# Mutating a minibinder against a Bifidobacterium breve cupin

The site on this cupin from Bifidobacterium breve posed a problem of mixed chemistry. Glutamates and an aspartate, which are costly to strip of water, lay among aliphatic and aromatic side chains on its strands and loops. A helical minibinder of 67 residues had to accommodate both kinds of surface. Nothing was tested at the bench: all structures and effects on binding were computed.

Target sequence: MPVSPIISRYDGEGLQAGYRNDKWVVCIKNWKPDNDLDGLKHLEIHHQTDEQFILISGKAILITAEITEDNGFDLKLTKLEPGVLYTVPVDGWFFTILEKETKMMIIQDSGCTAENSEYRDLNEAELNLIRAQTRELFS

Starting binder: SQERVRELADKMAKLVKKAPKWVRRMVQRLRNATDPRVRRRIALNLLYISPRYGPDFKRYAREVLRL

Structure prediction before any mutation:
């Protein structure tokens, strides 16, 4: 008997798990207000997984950061290319900015939970820097 | 030096025996890090969470950053 594929599709807002096993989860990620440039508020960190980002269609920026000794963020913005694999290693601060109609795939350890993840708000200077750089990268 | 990083990480590990598993794992990743850039990133994250674990933990994270 031939094996049929397990098929997952998601066209709603935000992130939905498409496939999960005991080791990893593969998610479908679409635009949501938090990932809009105007809605950006924070970065996140996962303490128990690397996170993989693959742009399928649309435009996206991957924000990565390192905490500084004076408790700020040293930020880097990367415009994602479709079909390229980007990995944020465990304990890397990150977030994504998506245009509407953008679709991405996300892969991470299935043991990632809210309990082993954190969010940290961006201050106004950090937000202004990200907005300026994103407008340049998207132009 | 790597030997000094291991000493500092071992001291930090004693201070977080009852912390969540991800905290203990982060200290262990510091202990095993050989790439100076990875070591620095981990130490900065440990410094960020250090208010939860007392002044000695904070001091040890800062000492790693000075190596």
């Amino acid at each position: 008997m031939p094996v049929s594929p397990i098929i997952s599709r998601y066209d709603g807002e935000g992130l939905q798990a498409g496939y999960r096993n005991d080791k990893w989860v593969v998610c479908i990620k679409n635009w949501k207000p938090d990932n809009d440039l105007d809605g950006l508020k924070h970065l996140e960190i996962h303490h128990q997984t690397d996170e993989q980002f693959i742009l399928i269609s649309g435009k996206a920026i991957l924000i990565t950061a390192e905490i500084t000794e004076d408790n700020g963020f040293d930020l880097k913005l990367t415009k994602l290319e479709p079909g390229v694999l980007y990995t944020v290693p465990v304990d890397g601060w990150f977030f994504t900015i998506l245009e509407k109609e953008t679709k991405m795939m996300i892969i991470q350890d299935s043991g990632c939970t809210a309990e082993n993840s954190e969010y940290r708000d961006l201050n106004e200077a950090e937000l202004n820097l990200i907005r300026a750089q994103t407008r340049e990268l998207f132009s | 030096s790597q030997e000094r990083v291991r000493e500092l990480a071992d001291k930090m590990a004693k201070l977080v025996k009852k912390a969540p598993k991800w905290v203990r794992r982060m200290v262990q990743r510091l202990r095993n890090a050989t790439d100076p850039r990875v070591r620095r990133r981990i130490a900065l994250n440990l410094l960020y969470i250090s208010p939860r674990y007392g002044p000695d933990f904070k001091r040890y994270a800062r000492e790693v950053l000075r190596l």

Each variant was made from, and compared with, the parent sequence, meaning the best design up to that point. All mutations were in the binder.

## p.Leu44Phe + p.Arg66Glu

With p.Leu44Phe + p.Arg66Glu introduced, predicted affinity fell sharply, and no reliable binding arrangement emerged. In helix 3, Leu44 had rested against target Glu66, while Arg66 in helix 4 had formed a salt bridge with target Glu69. Added bulk, charge repulsion or both may have been responsible.

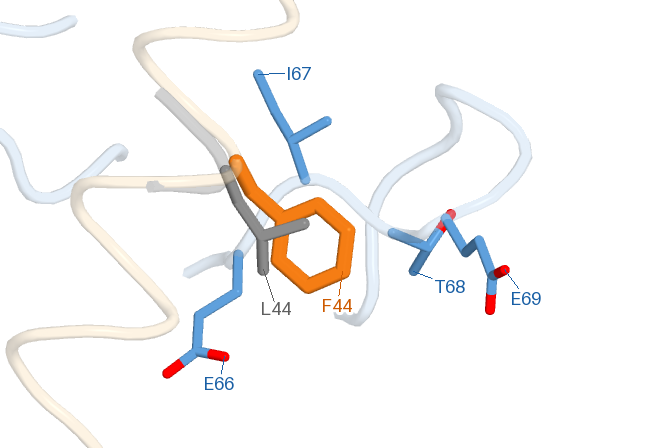
p.Leu44Phe near target Glu66 and Glu69, with the old side chain gray, the new one orange and target residues blue. In every panel, a dashed line is a polar contact in that particular model; a bond that most other predictions lack is treated as absent in the text.

## p.Arg29Phe + p.Leu65Gln

The change p.Arg29Phe + p.Leu65Gln made the modelled hold much looser, leaving the binder's position uncertain. Arg29, in helix 2, had lain against target Val90 and paired with target Asp91, a pairing unavailable to phenylalanine. Leu65, in helix 4, had touched target Glu69. Their contributions could not be separated.

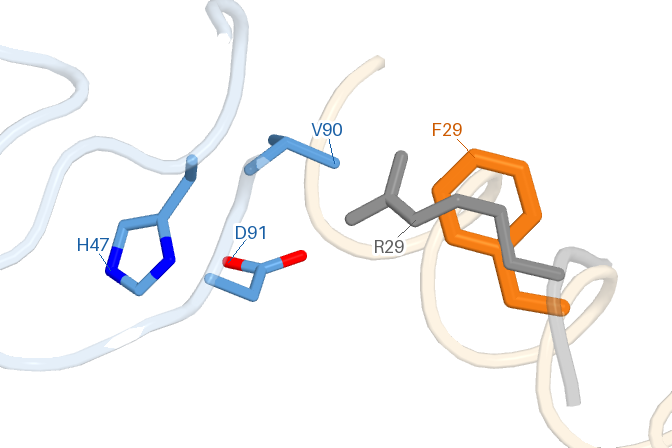
p.Arg29Phe beside target His47, Val90 and Asp91.

## p.Arg41Lys + p.Leu47Met + p.Tyr48Met

With p.Arg41Lys + p.Leu47Met + p.Tyr48Met, predicted binding weakened greatly, and the complex could not be modelled with confidence. Along helix 3, Arg41 had contacted target Glu66, Leu47 had grazed target Glu69, and Tyr48 had covered target Ile67, Trp93 and Arg120. Losing that broad ring was one plausible cause.

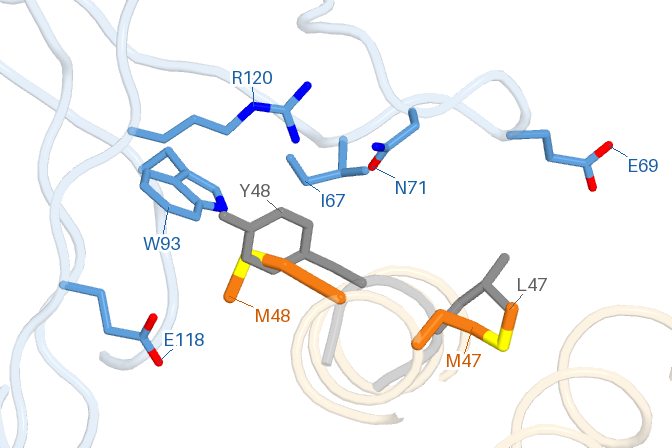
p.Tyr48Met + p.Leu47Met near target Ile67, Glu69, Trp93 and Arg120.

## p.Arg66Leu

p.Arg66Leu weakened predicted binding. The salt bridge to target Glu69 disappeared, and leucine found no lasting contact in its place. Since this was a lone mutation, it suggested that arginine's charge and reach were useful here.

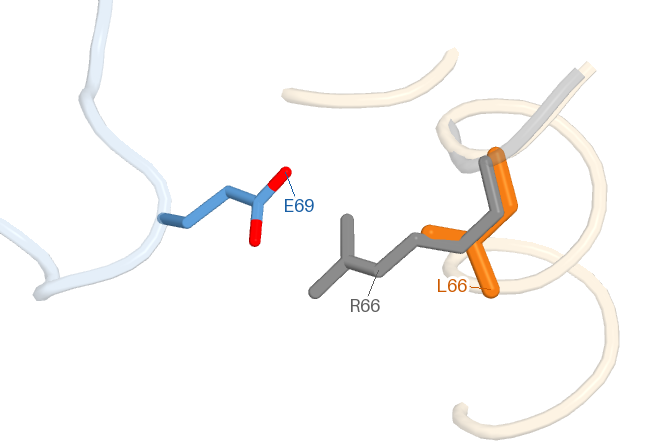
p.Arg66Leu opposite target Glu69.

## p.Pro20Lys + p.Lys21Glu

Predicted binding with p.Pro20Lys + p.Lys21Glu improved, and this variant became the parent sequence. Neither original residue had engaged the target steadily. Lys20, in the loop before helix 2, now formed a salt bridge with target Glu115, and Glu21 brushed target Gln48. Binder Arg41 also gained a hydrogen bond to the backbone of target Val90. Shifting the positive charge may have helped, though neither mutation was tried alone.

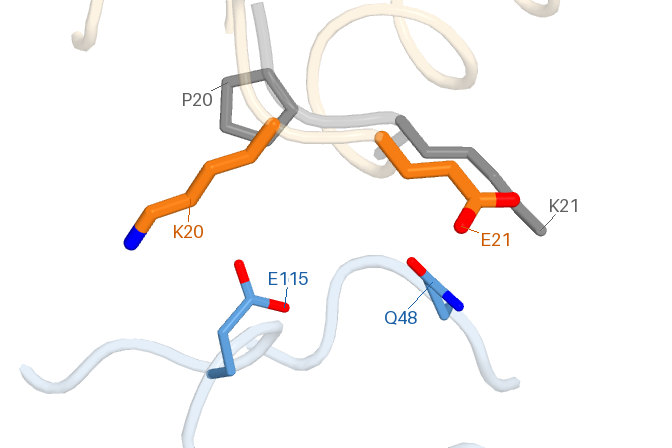
p.Pro20Lys + p.Lys21Glu near target Gln48 and Glu115.

## p.Arg41Ala + p.Leu44Val + p.Arg52Lys

Once p.Arg41Ala + p.Leu44Val + p.Arg52Lys was introduced, computed affinity dropped steeply, with no dependable fit. Arg41 had met target Pro89 and the Val90 backbone, Leu44 had touched target Glu66 and Glu69, and Arg52 had paired with target Glu118. Each replacement shortened a helix 3 side chain, perhaps leaving partners out of reach.

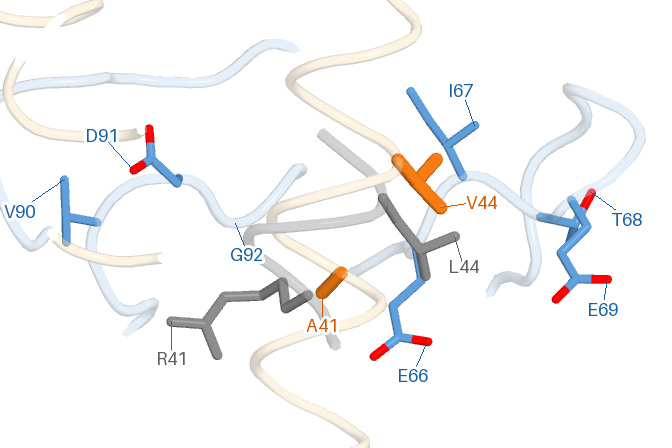
p.Leu44Val + p.Arg41Ala near target Glu66, Glu69, Val90 and Asp91.

## p.Arg31Tyr + p.Ile42Val + p.Arg52Asn

The change p.Arg31Tyr + p.Ile42Val + p.Arg52Asn tightened the predicted hold, and all three mutations were carried forward. Positions 31 in helix 2 and 42 in helix 3 had no steady target contact before or after, and Asn52 gave up the salt bridge to target Glu118. The contacts did not explain the gain, but that bridge was apparently dispensable.

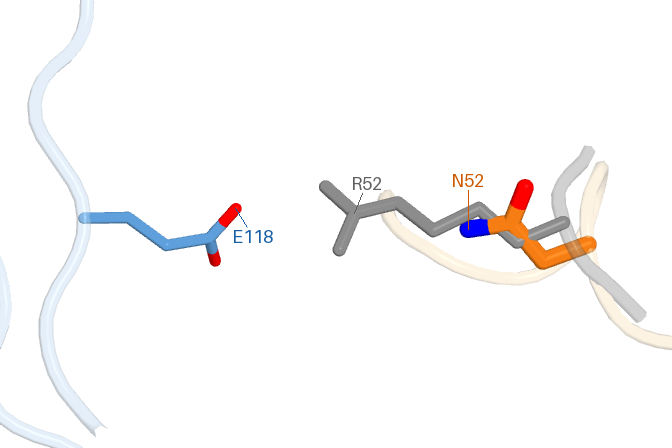
p.Arg52Asn opposite target Glu118.

## p.Met26Tyr + p.Ile49Asn

With p.Met26Tyr + p.Ile49Asn, expected binding weakened severely, and the binder could not be placed reliably. Met26, in helix 2, had fitted against target His47 and Asp91, while Ile49, in helix 3, had only skimmed target Glu118. A rigid ring may have crowded the methionine's space, or asparagine may have destabilized its helix.

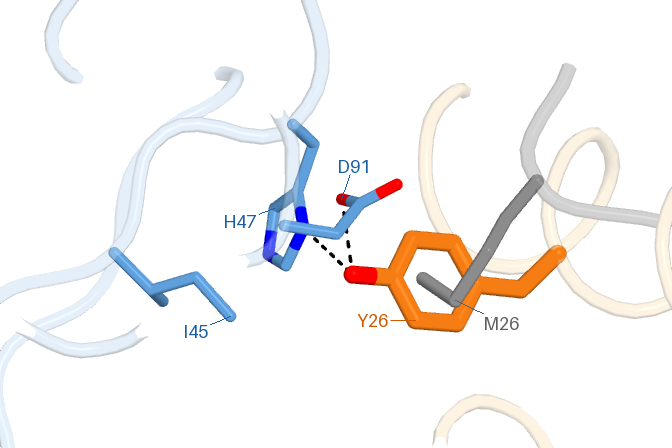
p.Met26Tyr beside target Ile45, His47 and Asp91.

## p.Leu65Phe

p.Leu65Phe greatly weakened modelled binding. Phenylalanine still lay against target Glu69, binder Trp22 gained contact with target Glu118, and binder Arg62 formed a salt bridge with Glu69. These additions did not account for the loss, although they hinted that the larger ring had shifted the fit.

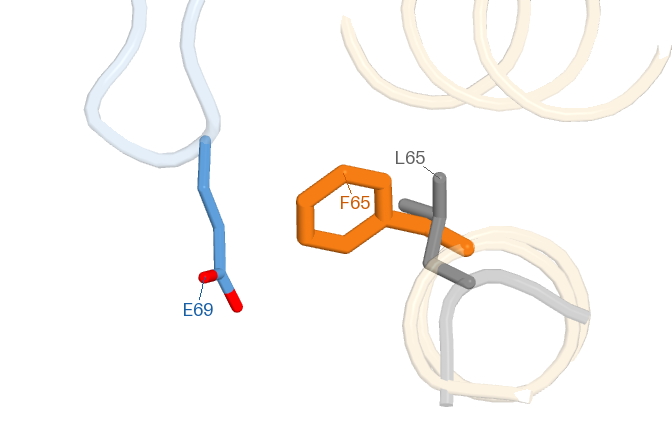
p.Leu65Phe against target Glu69.

## p.Arg25Lys + p.Leu65Met + p.Arg66Tyr

Predicted binding with p.Arg25Lys + p.Leu65Met + p.Arg66Tyr worsened markedly. Contact thinned between position 25, in helix 2, and target Gln48, and between position 65 and target Glu69. Tyr66 touched and hydrogen-bonded to Glu69, whereas Arg66 had no steady partner in this parent sequence. Elsewhere, binder Arg40 lost its salt bridge to target Glu66, and Arg41 its bond to the target Val90 backbone. Those losses probably outweighed the new bond.

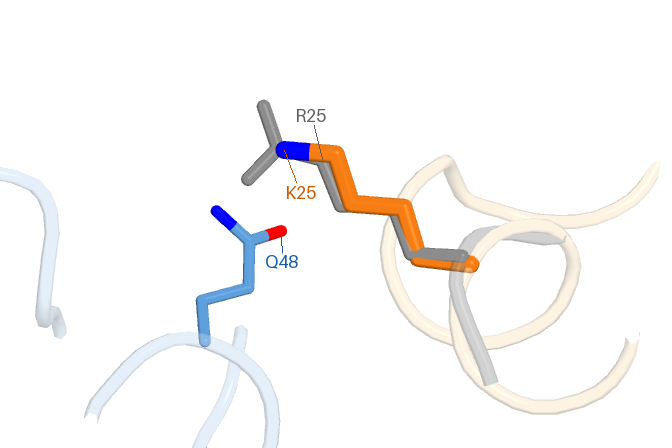
p.Arg25Lys beside target Gln48.

## p.Arg29Glu

With p.Arg29Glu introduced, predicted affinity plunged, and no credible complex remained. Arg29 had hydrogen-bonded to the backbone of target His47, lain against Val90 and paired with Asp91. Glutamate could not donate that bond and would be expected to repel Asp91. As with the earlier phenylalanine variant, losing the guanidinium group was a likely cause.

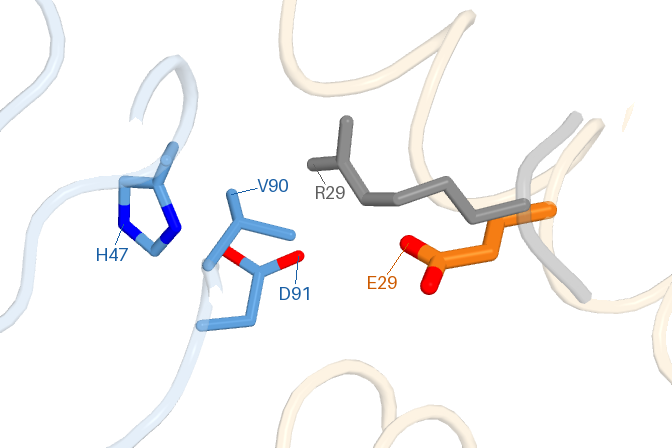
p.Arg29Glu near target His47, Val90 and Asp91.

## p.Trp22Glu + p.Arg41Asn + p.Leu44Lys

The change p.Trp22Glu + p.Arg41Asn + p.Leu44Lys left the computed hold far looser and the binding mode unresolved. Trp22, in helix 2, had spread across target His47, Gln48 and Asn116 and hydrogen-bonded to the Glu115 backbone. Arg41 had engaged target Pro89, Val90 and Asp91, and Leu44 target Glu66. With all three replaced, none could be singled out.

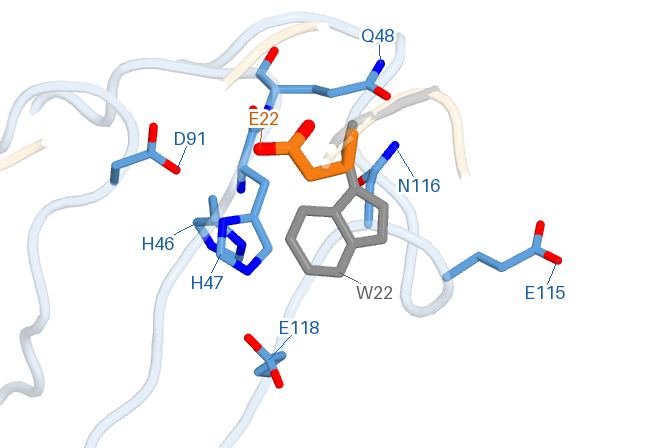
p.Trp22Glu, with the variant laid onto the earlier design's pose, near target His47, Gln48, Glu115 and Asn116.

## p.Trp22His + p.Arg41Met + p.Tyr48Gly

With p.Trp22His + p.Arg41Met + p.Tyr48Gly, predicted binding weakened drastically, without a trustworthy placement. Histidine offered less surface than tryptophan, methionine could not reproduce arginine's bond to the target Val90 backbone, and glycine removed the ring covering target Ile67, Trp93 and Arg120. Any of these losses could have contributed.

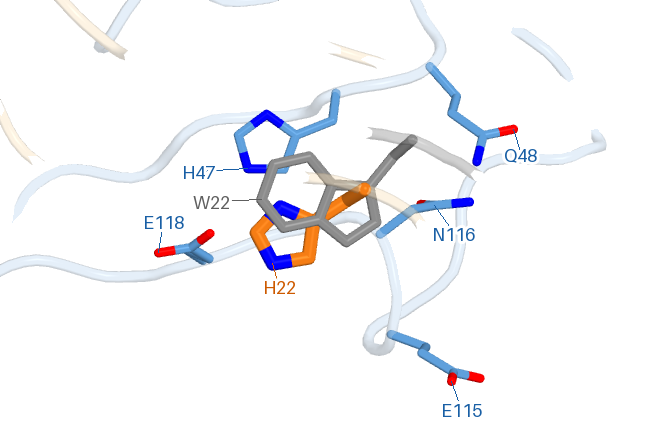
p.Trp22His near target His47, Gln48, Glu115 and Asn116.

## p.Tyr48Glu

p.Tyr48Glu sharply weakened expected binding and left the binder's orientation in doubt. Glutamate might in principle have paired with target Arg120, but it offered little to target Ile67 and Trp93. This isolated mutation suggested that the patch suited tyrosine's broad face better than a negative charge.

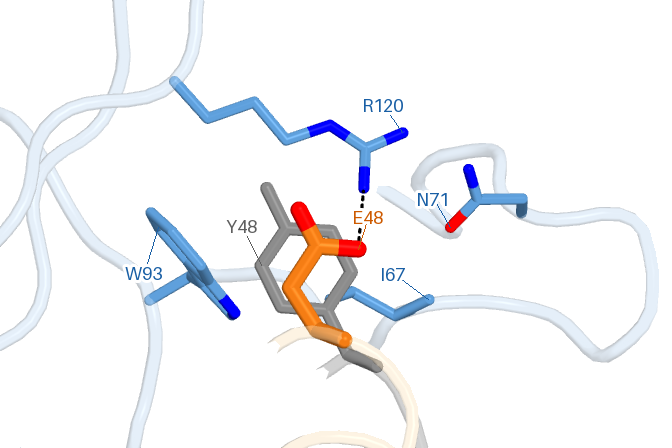
p.Tyr48Glu among target Ile67, Asn71, Trp93 and Arg120.

## p.Met12Leu + p.Met26Leu + p.Arg66Asn

Modelled binding with p.Met12Leu + p.Met26Leu + p.Arg66Asn worsened greatly. Leu26 kept contact with target Asp91 but lost His47. Position 12, in helix 1, and position 66 lacked steady target partners both before and after. Binder Leu65 left target Glu69, while binder Arg40 gained a salt bridge to it. These mixed shifts pointed to no clear cause.

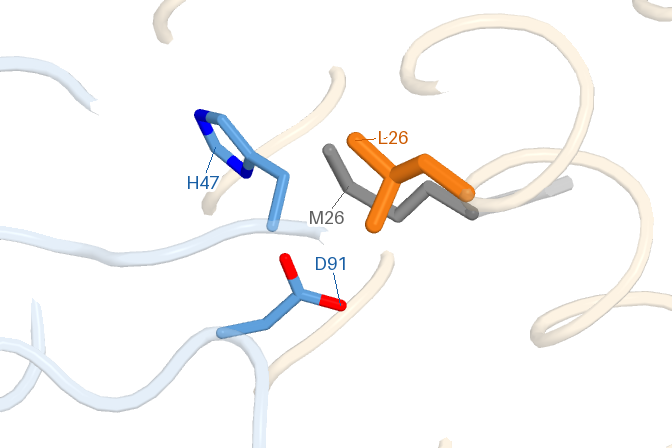
p.Met26Leu beside target His47 and Asp91.

## p.Arg25Leu

With p.Arg25Leu introduced, predicted affinity rose, giving a new parent sequence. Leucine lay against target Gln48 as arginine had, and the gain came despite binder Met26 losing contact with target His47. Arginine had formed no salt bridge here, so a compact, helix-favoring side chain may have supplied the same packing without the cost of desolvating a charge.

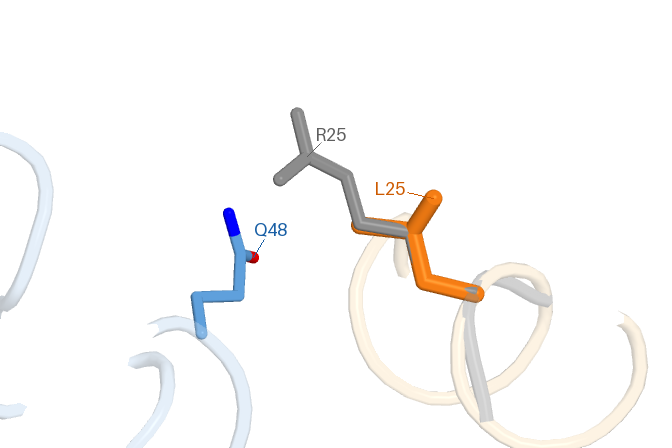
p.Arg25Leu against target Gln48.

## p.Leu25Asn + p.Tyr48Phe + p.Arg66Lys

The change p.Leu25Asn + p.Tyr48Phe + p.Arg66Lys loosened the predicted hold considerably, and no convincing complex formed. Leu25 had met target Gln48, Tyr48 had covered target Ile67, Asn71, Trp93 and Arg120, and Arg66 had regained its salt bridge to target Glu69. Phenylalanine kept the ring and lysine the charge, but with polar Asn25 also present, neither replacement could be judged alone.

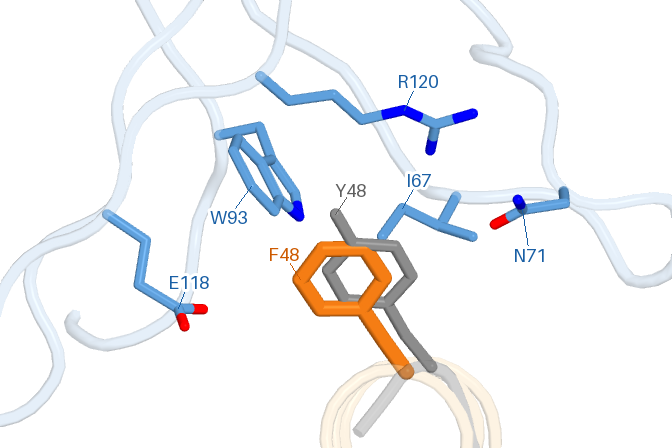
p.Tyr48Phe among target Ile67, Asn71, Trp93 and Arg120.

## The resulting design and what the site favored

The best design carried p.Pro20Lys + p.Lys21Glu + p.Arg25Leu + p.Arg31Tyr + p.Ile42Val + p.Arg52Asn. It was predicted to bind far better than the starting binder, with a confidently modelled interface.

Final binder: SQERVRELADKMAKLVKKAKEWVRLMVQRLYNATDPRVRRRVALNLLYISPNYGPDFKRYAREVLRL

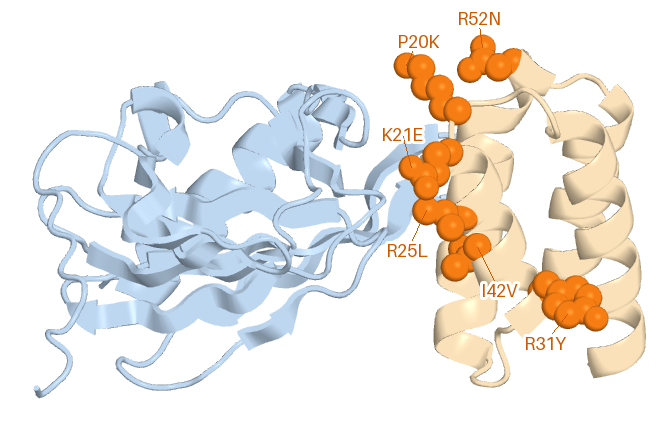
The whole final complex, with the target pale blue, the binder pale orange and side chains differing from the start as orange spheres.

The predictions most clearly favored arginine at binder position 29, pairing with target Asp91, and tyrosine at 48, covering target Ile67, Asn71, Trp93 and Arg120. Leucine was preferred over arginine at 25, against target Gln48, and over phenylalanine at 65, against target Glu69. Arginine outperformed leucine at 66, although its bridge to Glu69 came and went. The Lys20 bridge to target Glu115 was not among the final contacts.

Binder Trp22, Met26, Arg41 and Leu44 were changed only in combination, so the case for keeping them was less direct. They supplied, respectively, a broad ring over target His47, Gln48 and Asn116, a flexible chain against Asp91, a long donor to the Val90 backbone and aliphatic contact with Glu66. Binder Asn45, which hydrogen-bonded to target Trp93 and the Asp91 backbone, and Arg40, which paired with target Glu66, were never varied.

Overall, the predictions favored close packing supported by well-placed arginines. They argued against acidic residues at binder positions 29 and 48, an aromatic ring at 65, and assuming that every target carboxylate needed a salt bridge.